# Mutating a nanobody against a surface-adhesin protein E-like domain

The target is a surface-adhesin protein E-like domain-containing protein from the OM43 clade.

Target sequence: MILRTLIFCFTLLSISAHAEFEFVTTNEDLDEIYFIDLSTLDILKNDHKTVQVLINYQNGFITNNSTVAFSALEENIYDCNKDTIENNFIEYYSETNARGDMVYKNDELSEFIVDFDSPEYRIKEKICN

Starting nanobody, numbered sequentially along the chain: QVQLQESGGGLVQAGDSLRLSCTTSGSTYNIRSVGWFRQAPGEEREFGASIVRFGITNYADSVKGRFTISRDNAKNTVYLQMNSLKAEDTAVYYCAAGKGMPYMSESDVAYWGQGTQVTVSS

Structure prediction before any mutation:
């Protein structure tokens, strides 16, 4: 009588969270290209929406220690009824598309006003309408 | 068309503290840094400190450790907290805004305030 042990092989599907960055606009004066990650879009109460924003710096962004970042990833909460944004965090990366090393991070909550002709206003229009 | 409005200058004694404010109005989408330059009598205008929207700062060596730059993004206002003031800090302090990274050379400045006098007496 040969007892065969049934081995259940659980293949763990590695669900990689792929950031799928959709182009929104440029800021030609600062050589910046703005994208959003729609997979991070979330609807909050009181007509607020959150999304992650990627900024690629075509000419780099120098941080405090002469380190150069080529992208930033930020998470913003948009008030669709006002011209304000709350930033949850910003992370600066040594390569474009939030790749390479994180060279600086700020996760202090900060609120700021969205200028009508700014890239942030274009993002607000895209996610709030 | 950006306008910069300074306030907070005045006459103080050595060892005192003073806080300068600079409020930005107009469209700021083409500005990365706001900061302060200063010009002592008979001297060239020199960089003091700068800050970007999300808190990356830079300081001239002459003020590092005594001055703190900060900002309130909701009010479009940048502050310069000046502690342990010395006679050599006597200058006109100019708010400046431009495209420069945390360090902002005078040639990178796109907009200047009118300046506020700080006088430190012995």
């Amino acid at each position: 009588m040969i007892l065969r042990t049934l081995i259940f092989c659980f293949t763990l599907l590695s669900i990689s969270a792929h950031a799928e960055f959709e182009f929104v606009t440029t800021n030609e004066d600062l050589d910046e290209i703005y994208f959003i990650d729609l997979s991070t879009l979330d609807i909050l109460k009181n007509d607020h929406k959150t999304v992650q924003v990627l900024i690629n710096y075509q000419n780099g962004f120098i941080t405090n220690n002469s380190t150069v970042a080529f992208s930033a990833l930020e998470e913003n909460i948009y008030d669709c009824n006002k011209d304000t944004i709350e930033n949850n965090f910003i992370e600066y990366y040594s390569e474009t598309n939030a790749r390479g090393d994180m060279v600086y991070k700020n996760d202090e909550l900060s609120e700021f006003i969205v200028d009508f002709d700014s890239p942030e206003y274009r993002i607000k229009e895209k996610i709030c309408n | 068309q950006v306008q910069l409005q300074e306030s907070g200058g005045g006459l103080v004694q050595a060892g005192d503290s003073l806080r300068l404010s600079c409020t930005t109005s107009g469209s700021t989408y083409n500005i990365r840094s706001v900061g302060w330059f200063r010009q002592a009598p008979g001297e060239e205008r020199e960089f003091g400190a700068s800050i970007v929207r999300f808190g990356i700062t830079n300081y001239a060596d002459s003020v590092k450790g005594r001055f703190t730059i900060s900002r309130d993004n909701a009010k479009n206002t940048v502050y310069l907290q000046m502690n342990s003031l010395k006679a050599e800090d006597t200058a006109v302090y100019y708010c400046a805004a431009g495209k420069g990274m945390p360090y902002m050379s005078e040639s990178d400045v796109a907009y200047w305030g009118q300046g506020t006098q700080v006088t430190v007496s012995s």

All structures and outcomes here are computed predictions, not laboratory measurements.

## 1. Tyr29Pro

In CDR1 of the starting nanobody, our first template, Tyr29 packs against the target's Asp117 and Ser118. It also hydrogen-bonds to target Asp29 and, through its backbone, to target Asn27. Replacing it with proline is computed to be strongly unfavorable.

The variant has no reliable binding pose. Proline removes the phenolic ring and restricts the backbone, which probably spoils the loop's fit.

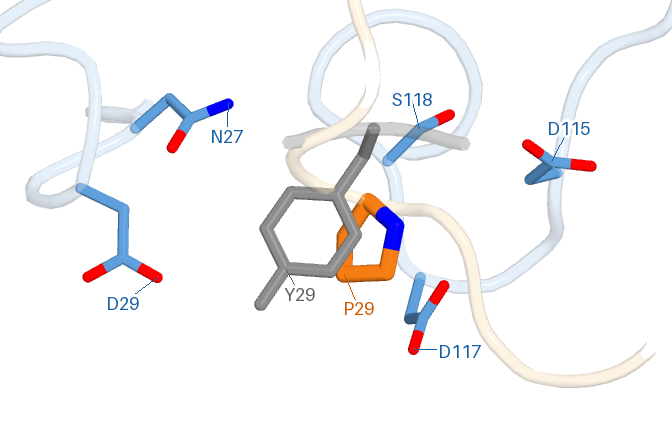
Tyr29Pro near target Asn27, Asp29, Asp117 and Ser118, with the old side chain in gray, the new one in orange and target residues in blue. These views use one predicted model apiece and draw its polar contacts as dashes; only those that persist from model to model count as bonds in the text.

## 2. Ile56Met

Ile56 of CDR2 rests against the target's Phe61, Thr63, Asn64, Tyr92 and Tyr104. With methionine here, the predicted effect is neutral, and the template is unchanged.

Methionine touches the same residues, while the binder's Phe54 and Pro102 gain contacts with target Glu74 and Asn64, respectively. This partly aromatic surface seems to accept either nonpolar side chain.

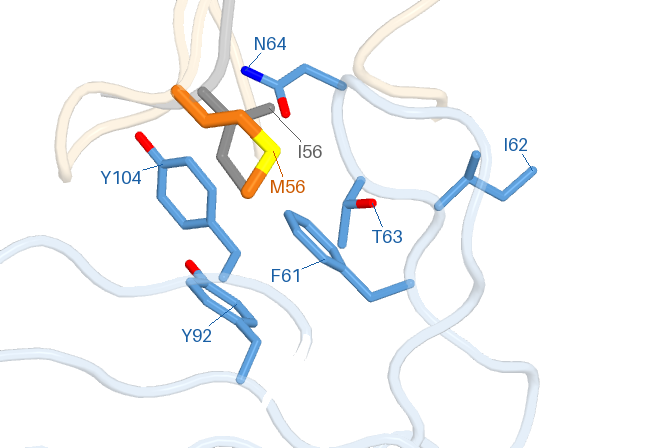
Ile56Met beside target Phe61, Thr63, Asn64, Tyr92 and Tyr104.

## 3. Met101Thr

In CDR3, Met101 lies against Phe61 and Ile62 on a target strand. The mutation to threonine is computed to be favorable, and this variant becomes the template.

Thr101 still touches Phe61 and now hydrogen-bonds to the backbone of Ile62. The binder's Arg32 also gains packing with target Glu32, and its Pro102 with target Thr63. A compact, branched residue offering both a hydroxyl and a methyl group may suit this strand better than a long, flexible one.

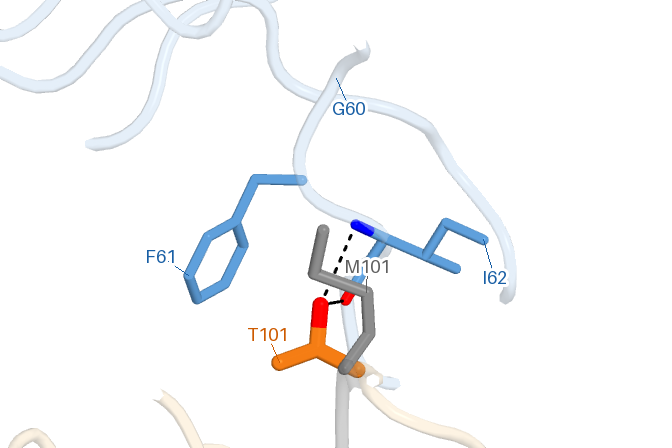
Met101Thr with target Gly60, Phe61 and Ile62.

## 4. Val52Thr

Val52 of CDR2 contacts the target's Phe61. Threonine at this position is computed to be neutral, so the mutation is not kept.

The two side chains have nearly the same shape, which probably explains why the Phe61 contact survives. Binder Tyr29 gains a backbone hydrogen bond to target Asp115, while binder Ile56 and Thr57 lose their respective contacts with target Phe61 and Asn64.

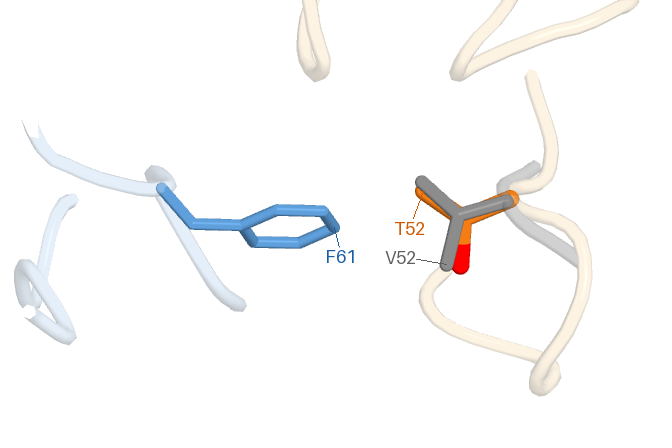
Val52Thr next to target Phe61.

## 5. Val52Thr + Pro102Phe

The template's Val52 touches target Phe61, and its Pro102, in CDR3, touches target Ile62 and Thr63. For the two mutations together, the predicted effect is positive. Both join Met101Thr in the new template.

Phe102 covers the target from Ile62 through Asn65, whereas Thr52 only grazes Phe61. Binder Tyr103 gains a hydrogen bond to the backbone of target Asn65, and binder Asn30 bonds to target Asn27 and Asp29. Binder Ile56 and Thr57 lose contact with target Asn64. Since Val52Thr alone is neutral, the gain probably comes from the broad ring of Phe102 lying along the strand.

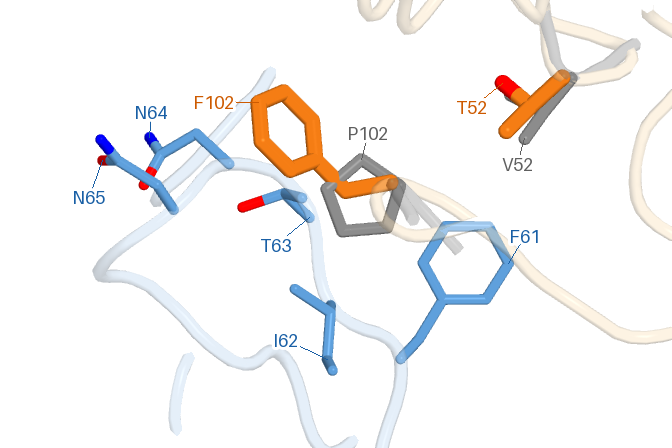
Val52Thr + Pro102Phe alongside the target segment from Phe61 to Asn65.

## 6. Phe54Ile + Lys99Val

Phe54 of CDR2 sits against the target's Asn87, Ile90 and Phe112, and its backbone hydrogen-bonds to target Asn106. Lys99 of CDR3 touches target Leu30 and bonds to the backbone of target Asp29. The pair of mutations is computed to be highly unfavorable.

No dependable pose emerges. Isoleucine offers less surface than phenylalanine, and valine lacks lysine's reach and amino group. Either loss could be responsible.

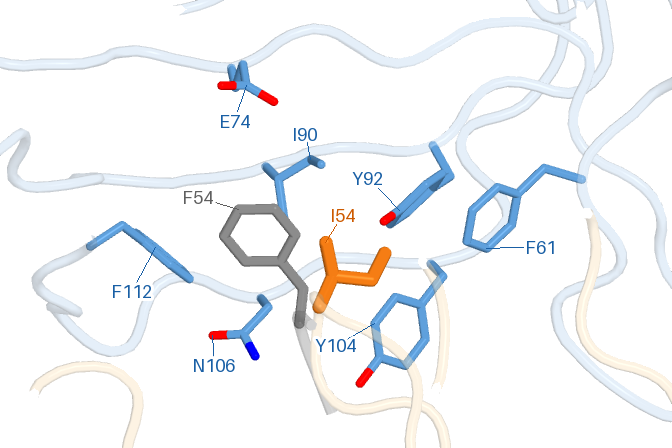
Phe54Ile from this variant, overlaid on the template's pose near target Ile90, Asn106 and Phe112.

## 7. Phe54Trp

Here the binder's Phe54, which contacts target Asn87, Ile90, Asn106 and Phe112, is mutated alone. The predicted effect of tryptophan is strongly negative.

Trp54 keeps those contacts and adds target Glu74. However, binder Asn30 loses its hydrogen bonds to target Asn27 and Asp29, and framework Asn73 loses its bond to target Ser110. The larger ring may shift the whole nanobody, so a local gain in contact can come at a cost elsewhere.

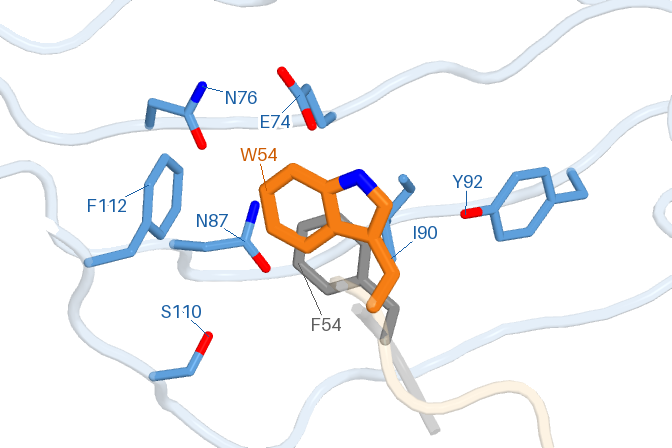
Phe54Trp among target Glu74, Asn87, Ile90 and Phe112.

## 8. Thr101Ser

The binder's Thr101 touches target Phe61 and hydrogen-bonds to the backbone of target Ile62. Serine, which lacks only its methyl group, is computed to be markedly unfavorable.

Both local contacts persist, so they do not explain the result. Elsewhere, binder Arg32 and Ile56 lose packing with target Glu32 and Thr63, respectively, and binder Asn73 trades its bond to target Ser110 for one to the backbone of target Glu111. Threonine's branch may help hold CDR3 in shape.

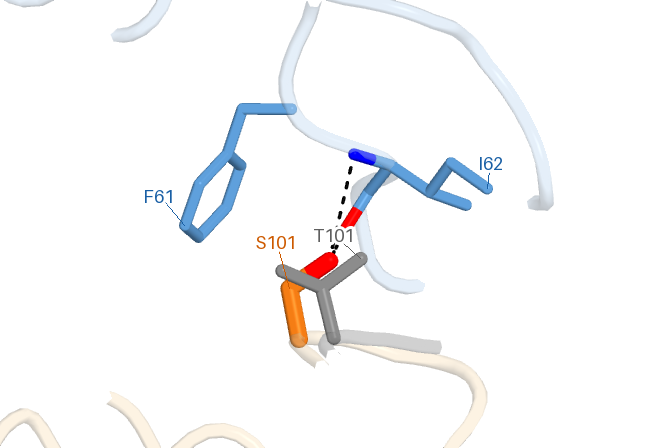
Thr101Ser beside target Phe61 and Ile62.

## 9. Arg32Phe + Phe54Trp

Arg32 of CDR1 forms a salt bridge with target Glu32, hydrogen-bonds to the backbone of target Leu30, and packs against Leu30 and Phe61. Binder Phe54 occupies its site by target Asn87, Ile90 and Phe112. When both are mutated, the predicted effect is sharply negative.

The model cannot place the nanobody with confidence. Phenylalanine cannot make arginine's polar interactions, but Phe54Trp is already very unfavorable alone, so the cost of Arg32Phe remains unknown.

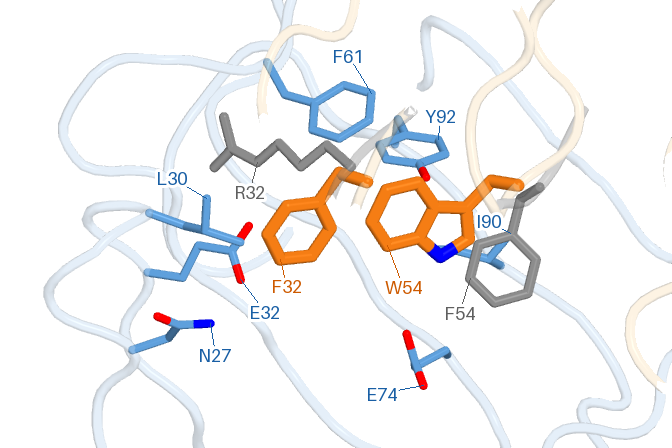
Arg32Phe + Phe54Trp overlaid on the template's pose, with target Leu30, Glu32, Phe61, Glu74 and Ile90.

## 10. Tyr103Gln

In CDR3, Tyr103 lies against the target's Ile62 and Asn65 and hydrogen-bonds to the Asn65 backbone. Glutamine in its place is computed to be unfavorable.

Gln103 makes no persistent contact with the target. Binder Phe102 also loses target Thr63, and binder Asn30 loses its bond to target Asn27. Glutamine can form hydrogen bonds, but it probably lacks the rigid, flat surface that settles tyrosine here.

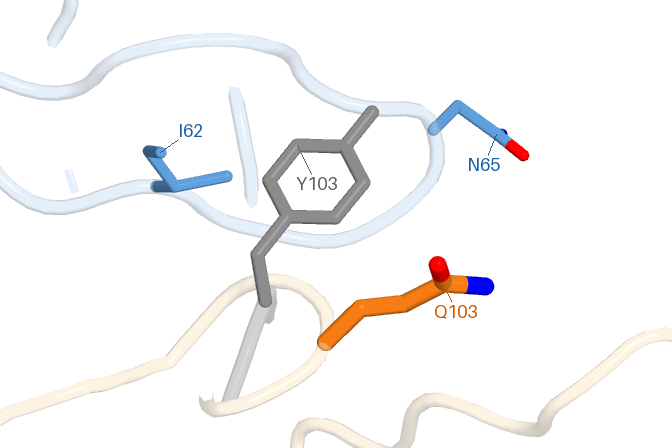
Tyr103Gln with target Ile62 and Asn65.

## 11. Phe102Leu

The binder's Phe102 spans target Ile62, Thr63, Asn64 and Asn65. Mutation to leucine has a large negative predicted effect.

Leu102 has no stable target contact, and distant hydrogen bonds disappear too: those from binder Tyr29, Asn73 and Ala74 to target Asn27, Ser110 and Glu111, respectively. Because phenylalanine appears preferable to both leucine and proline, the site probably calls for a broad ring and not merely a nonpolar group.

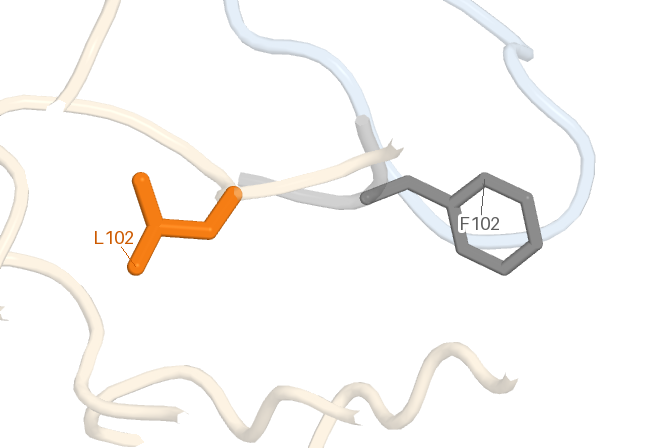
Phe102Leu, with the template overlaid on the variant's pose and no target residue near enough to draw.

## 12. Tyr29Phe

In the current template, Tyr29 packs against target Asp117, Ser118 and Pro119, and its backbone bonds to target Asn27. Removing its hydroxyl is computed to be very unfavorable.

The prediction yields no trustworthy pose. The template's contacts do not explain this, since they include no hydrogen bond from that hydroxyl. Its polarity may nonetheless suit this acidic part of the target.

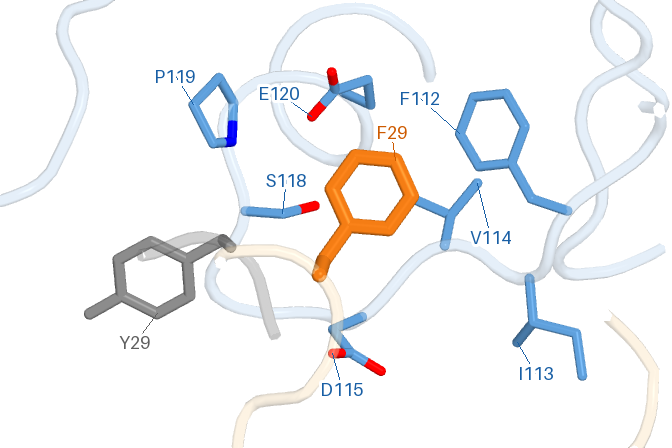
Tyr29Phe near target Asp115, Ser118, Pro119 and Glu120.

## 13. Arg53Leu

Arg53 of CDR2 lies against target Phe112 and forms a salt bridge with target Glu120. With leucine, the predicted effect is strongly negative.

The variant's placement on the target is uncertain. Leucine could in principle pack against an aromatic ring, but it cannot pair with a carboxylate, so the lost charge and reach are the likely causes.

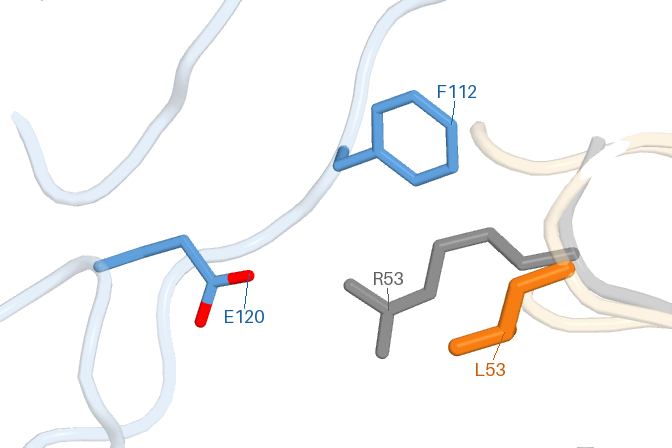
Arg53Leu overlaid on the template's pose beside target Phe112 and Glu120.

## 14. Tyr29Ile

This mutation puts a branched aliphatic side chain in place of binder Tyr29, which contacts target Asn27, Asp117, Ser118 and Pro119. It is computed to be highly unfavorable.

Again, no reliable pose is found. Proline, phenylalanine and isoleucine all fare poorly here, suggesting that the site depends on tyrosine's combination of ring and hydroxyl.

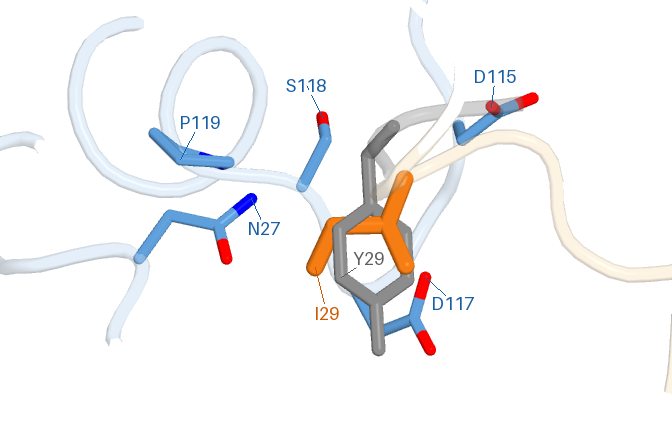
Tyr29Ile with target Asn27, Asp115, Asp117, Ser118 and Pro119.

## 15. Ser27Phe + Phe102Leu

Ser27 of CDR1 touches target Asp115, while binder Phe102 covers target Ile62 through Asn65. The combined predicted effect is negative by a wide margin.

The model finds no convincing arrangement of the complex. Phe102Leu alone could account for this, so we learn only that Ser27Phe does not rescue it.

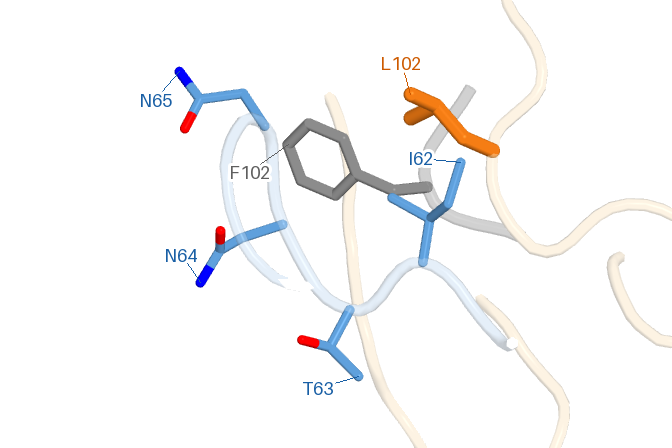
Phe102Leu from this variant, overlaid on the template's pose along target Ile62 to Asn65.

## The best design and what the target favors

The best design is variant 5, which carries Val52Thr + Met101Thr + Pro102Phe. It is computed to be far more favorable than the starting nanobody, and its interface is predicted with confidence.

Final sequence: QVQLQESGGGLVQAGDSLRLSCTTSGSTYNIRSVGWFRQAPGEEREFGASITRFGITNYADSVKGRFTISRDNAKNTVYLQMNSLKAEDTAVYYCAAGKGTFYMSESDVAYWGQGTQVTVSS

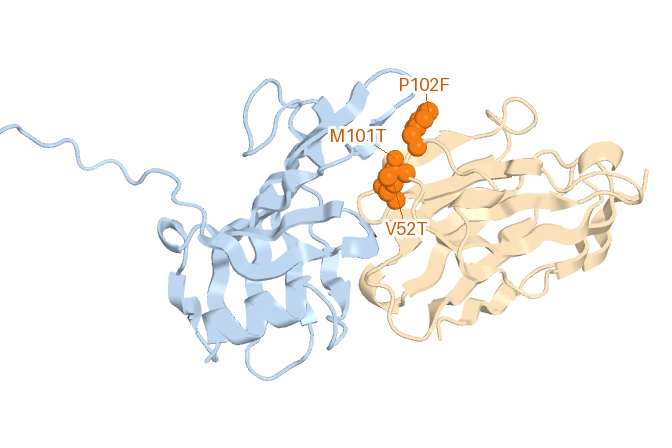
The final complex, with the target in pale blue, the nanobody in pale orange and the side chains that differ from the start as orange spheres.

Along the target's Phe61 to Asn65, the predictions favor a small, branched hydrogen-bonding residue followed by two aromatic ones: the binder's Thr101, Phe102 and Tyr103. Elsewhere they favor binder Tyr29 against target Asp117 to Pro119, the positively charged binder Arg53 beside target Glu120, and binder Phe54, rather than a larger ring, against target Ile90 and Phe112.

The binder's Arg32 and Lys99 supply positive charge near target Asp29 and Glu32, although neither is tested alone. Binder Thr28, Asn30, Asn73 and Ala74 add hydrogen bonds whose importance is untested. Binder positions 52 and 56 appear to tolerate conservative mutations.

The predictions argue against trimming Thr101, replacing the rings at binder positions 102 and 103, enlarging Phe54 or removing the charge of Arg53. They also warn that similar side chains need not be interchangeable: even dropping the hydroxyl of the binder's Tyr29 carries a large computed cost.